User: The target is the addiction module toxin RelE from Collinsella.

Target sequence: MTRLIFSDTFVDALADVQSERVYQRIITLVSYLEHMPEMGSPDVPEAARRRFGEGARKLVASPFDVLYLYDADRDEVHVDGLVHQRAL

Starting nanobody, numbered sequentially: QVQLVESGGGLVQAGGSLRLSCAASGSGYIFLAMGWYRQAPGKQRELVAAIRLSGSTDYADSVKGRFTLSRDNAKNTVYLQMNSLKPEDTAVYYCNVHIRGDYWGQGTQVTVSS

Co-folded model of the target and the binder:
Amino acid sequence: MTRLIFSDTFVDALADVQSERVYQRIITLVSYLEHMPEMGSPDVPEAARRRFGEGARKLVASPFDVLYLYDADRDEVHVDGLVHQRAL
Amino acid sequence: QVQLVESGGGLVQAGGSLRLSCAASGSGYIFLAMGWYRQAPGKQRELVAAIRLSGSTDYADSVKGRFTLSRDNAKNTVYLQMNSLKPEDTAVYYCNVHIRGDYWGQGTQVTVSS
């Protein structure tokens, strides 16, 4: 299984999510990355690609996007951001 | 609905070692931080060590270099390796997990004799 590695930025943002339903949605989607590390959309704005890396992908859990990078050589997913969709 | 199972406490001579563990369970949770607090009689509960989901750690000054906290994210389990124990480490040690609030274990007694 692919290893998930979480940044402090992601952890802090997740802690601030108010909706239990959205929180659970984020957790569920992130858990899928252990089996499907490339499932996220590569259609990420340029600003987000500069911040998170050129290969960054996103999972959509409205009103948030989860930003992550898959390192195929190490078989690791770096879950680096949780960003409100209006902030992009 | 979060359950914490603590183990590893006990009586040990000064200079000795103990390893505490805390396994957390709860359907549908990511544990954002896990760690240990301690409380000696007549004192307030104080942070001993905490480790975030990211792996970032925080230690009380009094235990730095002697205690090591580690986390197994797959098992939602933290381990506190306590080396070079001193009588002032005597306390009830409480597992703590942070999700959308704090959850506490029942406490594990650690007694360090001279």

Expert: Every structure and binding outcome here comes from computation rather than experiment.

User: The first step puts tyrosine in place of Gly28, which grazes target Gln24 and Ile27, and glutamate in place of Arg52, which grazes target Asp8. How would you classify it?

Expert: Affinity-reducing, by prediction, so the starting design remains the parent. No reliable pose emerges. Glutamate may repel target Asp8, though the tyrosine could also matter.

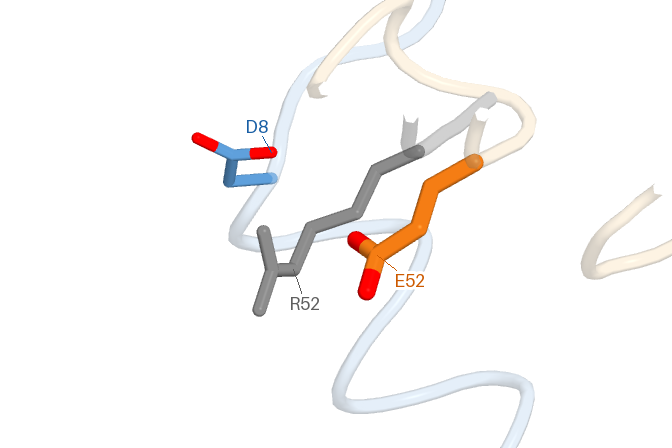
Glutamate in place of Arg52 near target Asp8, with old side chains gray, new ones orange and target residues blue. Each close-up shows one of several predicted models, with close polar atoms joined by dashes; the description keeps to bonds found in a majority of the models.

User: Next come leucine in place of Tyr29, phenylalanine in place of Leu32, alanine in place of Ser54 and leucine in place of Ser56. Tyr29 skims the target, Leu32 lies against target Val11, Leu14 and Ala15, and both serines hydrogen-bond to target Asp8. What happens to affinity?

Expert: It is predicted to fall. The pose is uncertain, but losing both hydroxyls may leave target Asp8 without partners.

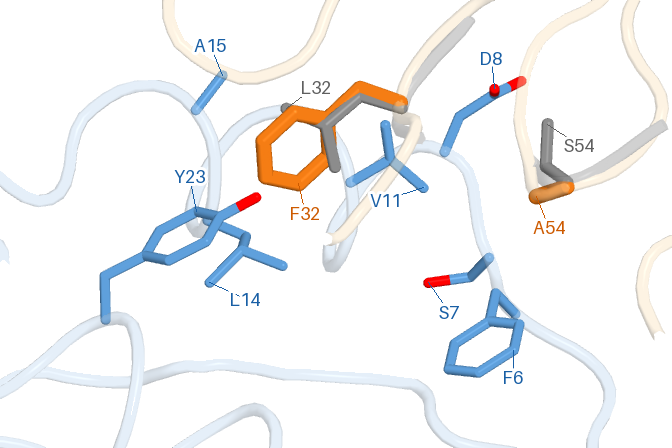
Phenylalanine in place of Leu32 and alanine in place of Ser54, near target Asp8, Val11 and Leu14.

User: Take leucine in place of Tyr29 again, with serine in place of Arg100. That arginine forms a salt bridge with target Glu20, touches Tyr23 and hydrogen-bonds to the Val17 and Gln18 backbone. The effect?

Expert: Negative, as modelled, with no trustworthy pose. Serine probably cannot replace the binder's only salt bridge.

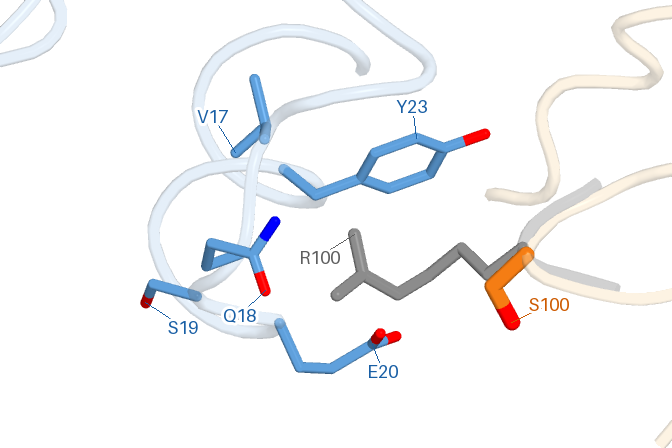
Serine in place of Arg100, near target Gln18, Glu20 and Tyr23.

User: Consider lysine in place of Gly28, tyrosine in place of Ile30, asparagine in place of Ile99 and isoleucine in place of Arg100. Ile30 contacts target Tyr23 and Ile27, and Ile99 touches Tyr23. How does recognition fare?

Expert: Predicted recognition suffers, and the binder finds no clear placement. Target Glu20 again loses its partner, though any of the four edits could contribute.

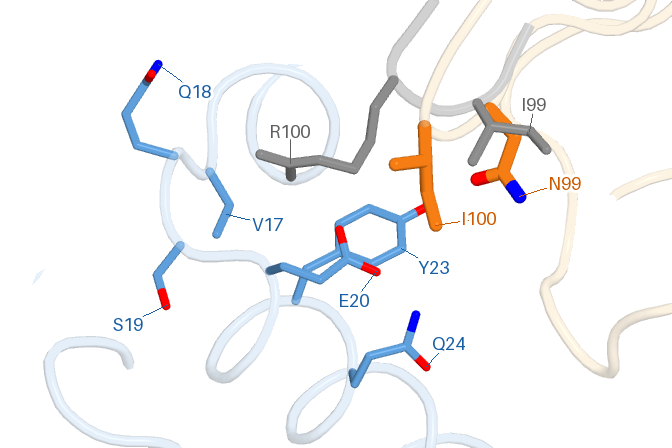
Isoleucine in place of Arg100 and asparagine in place of Ile99, near target Glu20 and Tyr23.

User: Now tryptophan in place of Gly28, isoleucine in place of Leu32, aspartate in place of Ser56 and histidine in place of Arg100. The last three contact target Val11, Asp8 and Glu20, respectively. Is affinity enhanced?

Expert: No, predicted affinity is diminished, and the pose unresolved. Adding an acid near target Asp8 while removing a positive charge near Glu20 plausibly hurts.

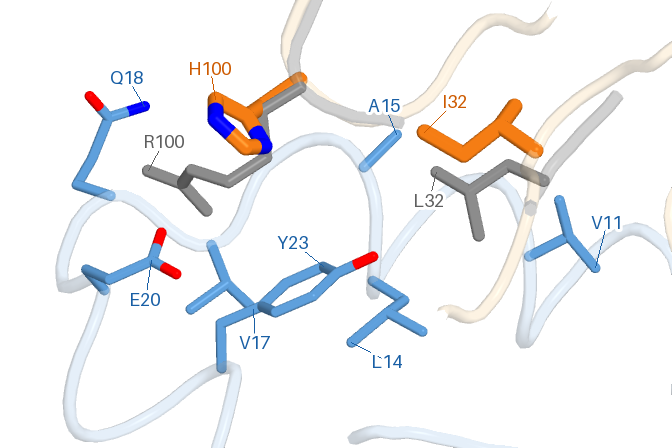
Histidine in place of Arg100 and isoleucine in place of Leu32, near target Leu14 and Glu20.

User: How would you classify leucine in place of the peripheral Gly28, with threonine in place of Arg100, the partner of target Glu20?

Expert: Affinity-reducing in the model, without a dependable pose. The parent stays, and it seems to need a positive charge near target Glu20.

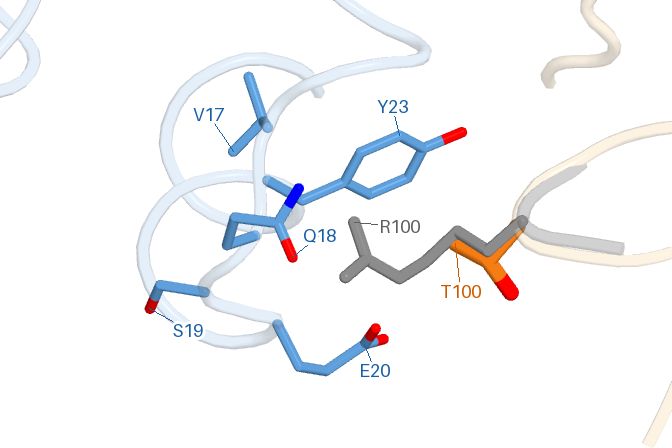
Threonine in place of Arg100, near target Gln18 and Glu20.

User: What about asparagine in place of Ile30, whose backbone hydrogen-bonds to target Tyr23, and arginine in place of Ile99, which rests against that tyrosine? What do they do to affinity?

Expert: They raise predicted affinity, and this becomes the parent. The pose shifts, and Asn30's backbone bonds to target Gln24. Arg99 keeps the Tyr23 contact, pairs with target Glu20 and hydrogen-bonds to the Ala15 and Val17 backbone. Its long, charged side chain seems to suit an aromatic ring beside an acid, though neither edit is tested alone.

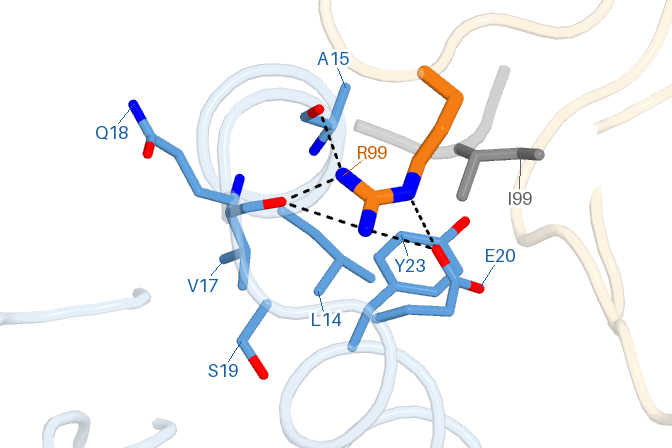
Arginine in place of Ile99, near target Ala15, Val17, Glu20 and Tyr23.

User: The next step has lysine in place of Tyr29, which now touches target Glu20, and tryptophan in place of Phe31, which brushes target Tyr23. The effect?

Expert: Strongly negative, by prediction, with no convincing pose. Lysine might be expected to suit target Glu20, so the contacts offer little explanation.

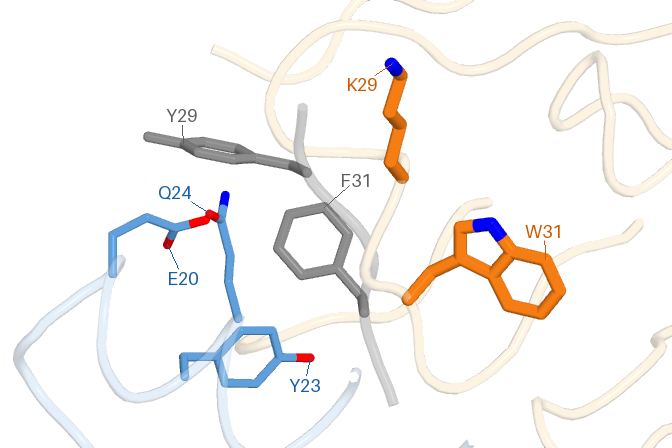
Lysine in place of Tyr29 and tryptophan in place of Phe31, near target Glu20 and Tyr23.

User: Pair lysine in place of Tyr29 with alanine in place of Leu53, currently against target Ile27. How is recognition affected?

Expert: Modelled recognition suffers badly, and the pose is uncertain. Both lysine variants lose an aromatic ring, and alanine probably gives up hydrophobic contact too.

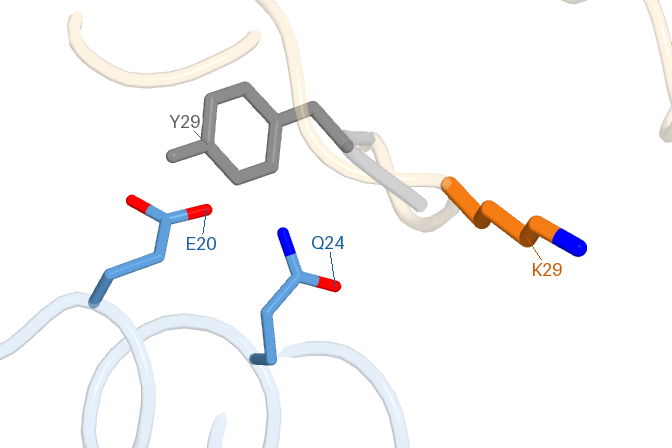
Lysine in place of Tyr29, near target Glu20 and Gln24.

User: Try phenylalanine in place of Tyr29 and serine in place of Arg52. In this parent, Arg52 pairs with target Asp8 and contacts Phe6 and Val11. Is affinity enhanced?

Expert: No, it is predicted to be greatly diminished, with no settled pose. Phenylalanine removes only a hydroxyl, so the lost salt bridge is the likelier cause.

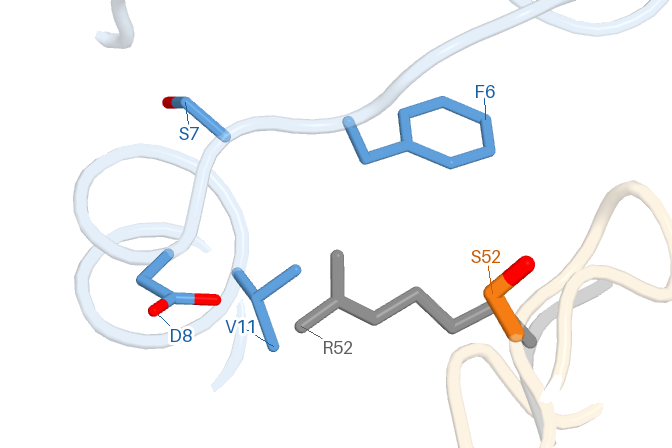
Serine in place of Arg52, near target Phe6, Asp8 and Val11.

User: Classify arginine in place of Leu32 with histidine in place of Ser54. Leu32 sits among target Phe6, Phe10, Val11, Leu14 and Ile27, while Ser54 only skims the target.

Expert: Sharply affinity-reducing, as computed. No credible pose appears, perhaps because burying a charge in that hydrophobic patch is costly.

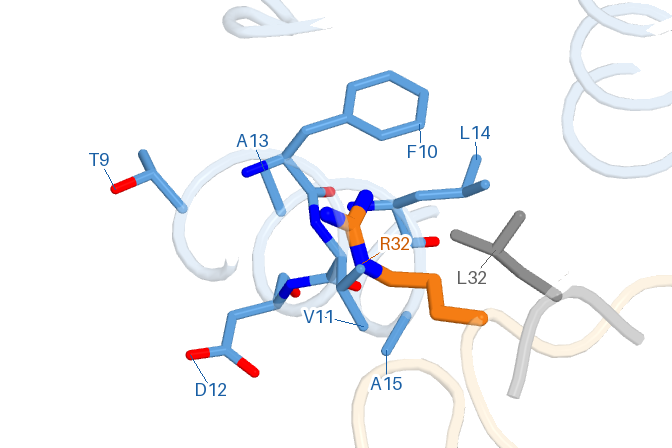
Arginine in place of Leu32, near target Phe10, Val11 and Leu14.

User: This step has phenylalanine in place of Tyr29, serine in place of Ala33, arginine in place of Ser56 and leucine in place of Arg100. Tyr29 touches target Glu20, Ala33 grazes Val11, Ser56 has no stable contact, and Arg100 lies along target Ala15 to Gln18. What happens to affinity?

Expert: Predicted affinity rises greatly, making this the parent. In a shifted pose, Phe29 nestles against target Leu4, Phe6, Ile27, Val30 and Ser31, a largely hydrophobic surface suited to its ring. Leu100 touches target Glu20 and Tyr23, while Ser33 makes no lasting contact. Arg56 pairs with target Asp8, and Arg52 adds a salt bridge to Asp12. Arg100 is probably dispensable now because Arg99 serves target Glu20. The four edits share the credit.

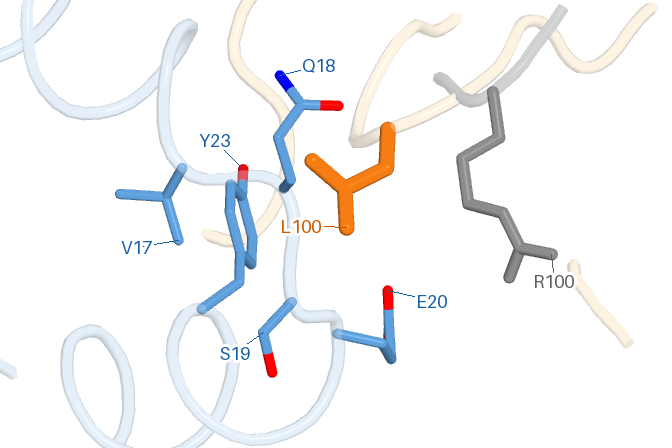
Leucine in place of Arg100, near target Glu20 and Tyr23.

User: Then asparagine in place of Arg52, which bridges target Asp8 and Asp12, and methionine in place of Leu53, which touches target Phe6 and Val11. The effect?

Expert: Very negative, in the prediction. The binder shifts, and Asn52 merely grazes target Val11. Met53 reaches target Phe6, Leu14 and Ile27, and Arg56 picks up Asp12, but these apparently cannot make up for Arg52's two salt bridges.

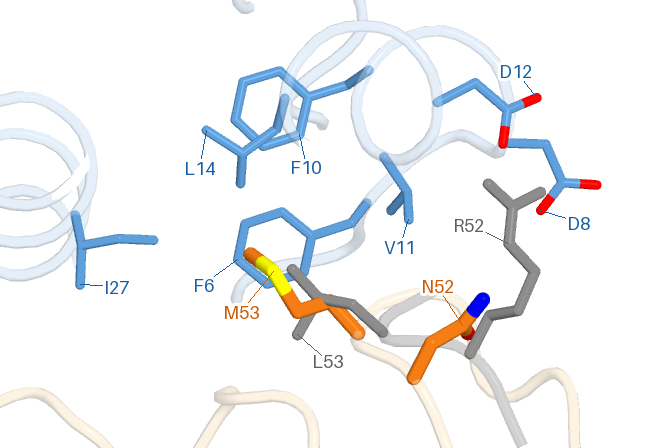
Methionine in place of Leu53 and asparagine in place of Arg52, near target Phe6, Asp8 and Asp12.

User: Consider aspartate in place of Phe29, tryptophan in place of Leu32, phenylalanine in place of Arg52 and histidine in place of Leu100. The old residues contact target Phe6, Leu14, Asp8 and Tyr23, respectively. How does recognition change?

Expert: It is predicted to suffer severely, with no reliable pose. Putting charge on a hydrophobic surface and removing it from an acidic one could both be costly.

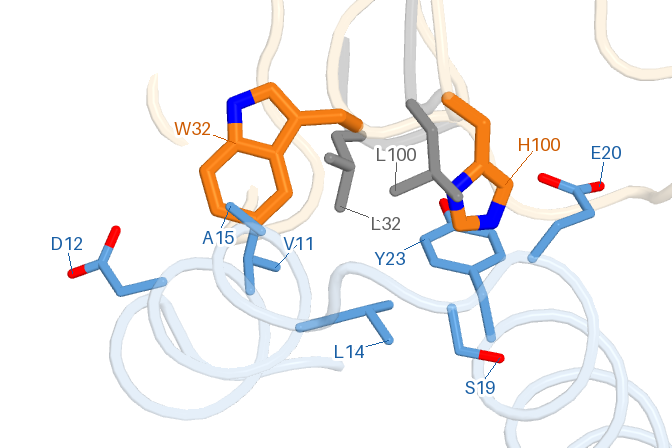
Tryptophan in place of Leu32 and histidine in place of Leu100, near target Leu14, Glu20 and Tyr23.

User: Now phenylalanine in place of Leu32, threonine in place of Leu53, and lysine in place of both Arg52 and Arg99. The leucines cover target Leu14 and Val11, and the arginines pair with its acids. Is affinity enhanced?

Expert: No, modelled affinity is much diminished, and the pose unclear. Lysine keeps the charge but lacks arginine's broad hydrogen-bonding group, though the leucine replacements may also fit poorly.

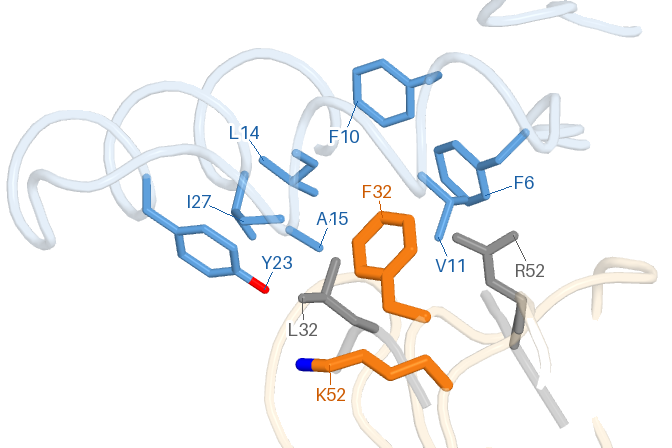
Phenylalanine in place of Leu32 and lysine in place of Arg52, near target Phe6, Val11 and Leu14.

User: Classify tyrosine in place of Ser54, which hydrogen-bonds to target Asp8, with histidine in place of Leu100, which touches target Glu20 and Tyr23.

Expert: Strongly affinity-reducing, by prediction. Tyr54 contacts target Phe6, and His100 moves to Ala15, Asp16 and Gln18. The shifted pose takes Phe29 off target Phe6 and Ser31, so the new contacts seem to displace better ones.

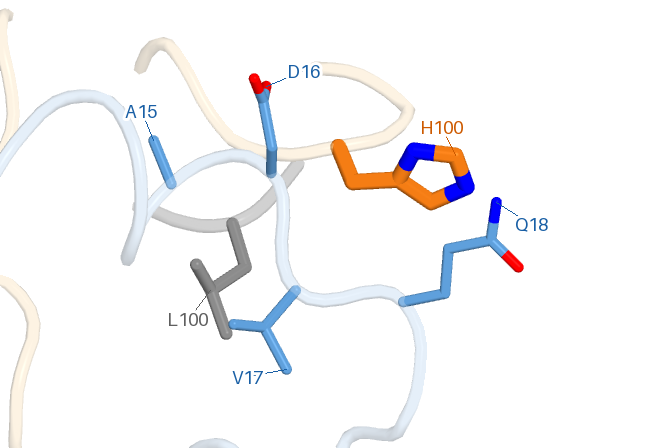
Histidine in place of Leu100, near target Ala15, Asp16 and Gln18.

User: What do threonine in place of Gly28 and isoleucine in place of Thr57 do to affinity? Neither old residue steadily contacts the target.

Expert: They raise it in the model, and both carry forward into the new parent. Thr28 just brushes target Ile27 and Ser31, and Ile57 makes no steady contact. Arg99 gains a hydrogen bond to target Gln24 and Leu100 reaches Gln18, while Arg56 loses its salt bridge. The edited residues' contacts don't explain the gain, which may be indirect.

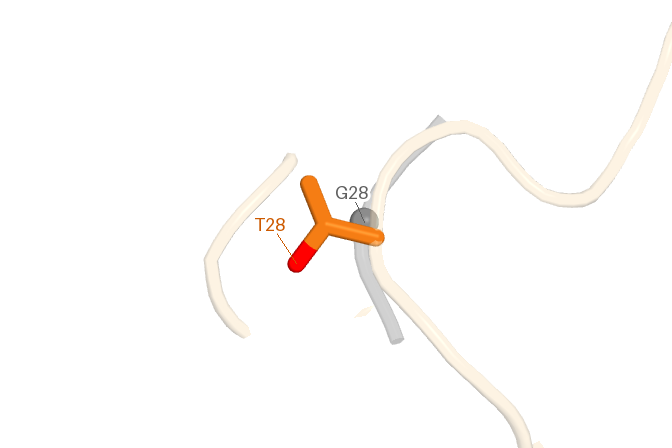
Threonine in place of Gly28, with no target residue close enough to draw.

User: Take isoleucine in place of Phe29, which lies against target Leu4, Phe6, Ser31 and Glu34, and threonine in place of Arg56, now barely reaching target Asp8. The effect?

Expert: Strongly negative, as predicted, with no dependable pose. Isoleucine may not cover the surface the ring does, and Arg56's charge may still help at a distance.

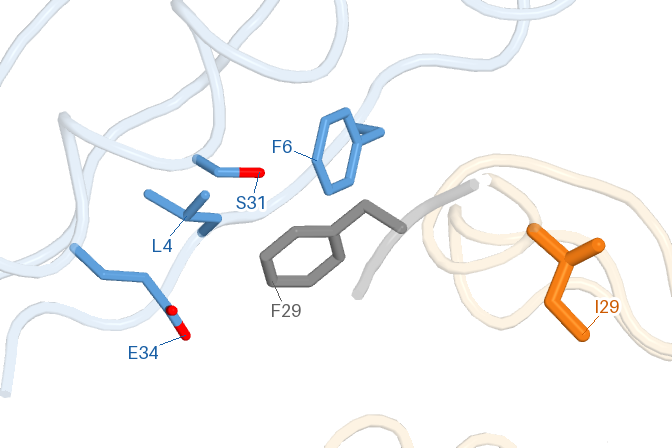
Isoleucine in place of Phe29, near target Leu4, Phe6, Ser31 and Glu34.

User: Which design is best overall?

Expert: The parent that adds Thr28 and Ile57, and also carries Phe29, Asn30, Ser33, Arg56, Arg99 and Leu100. It is predicted to bind far better than the start, with a confidently modelled interface.

Final sequence: QVQLVESGGGLVQAGGSLRLSCAASGSTFNFLSMGWYRQAPGKQRELVAAIRLSGRIDYADSVKGRFTLSRDNAKNTVYLQMNSLKPEDTAVYYCNVHRLGDYWGQGTQVTVSS

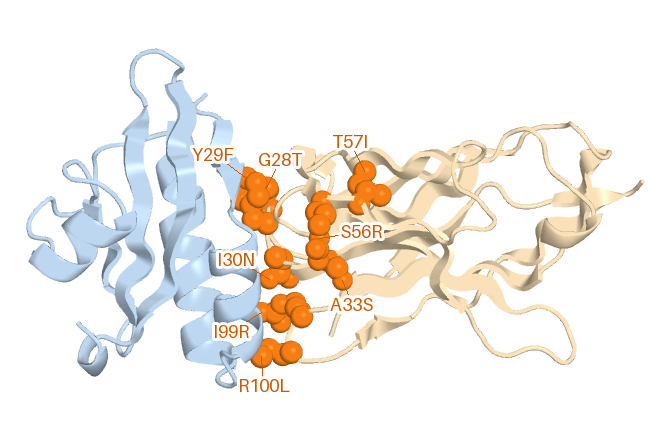
The final complex, with the target pale blue, the binder pale orange and side chains that differ from the start as orange spheres.

User: What does this target want from a binder?

Expert: The predictions favor hydrophobic contact flanked by arginines. Binder position 29 suits phenylalanine, against target Leu4 and Phe6. Leucines at 32 and 53 cover target Phe6, Val11, Leu14 and Ala15. On one side, Arg52 pairs with target Asp8 and Asp12, helped by a small hydrogen-bonding serine at 54. On the other, Arg99 pairs with target Glu20 and joins Leu100 against Tyr23, which also bonds to Asn30's backbone.

The predictions disfavor replacing Arg52, leaving target Glu20 without a positive partner, putting charge at binder position 29 or 32, and enlarging Leu32. Because every step combines edits, these preferences are inferences, and they can change with the pose and neighboring residues.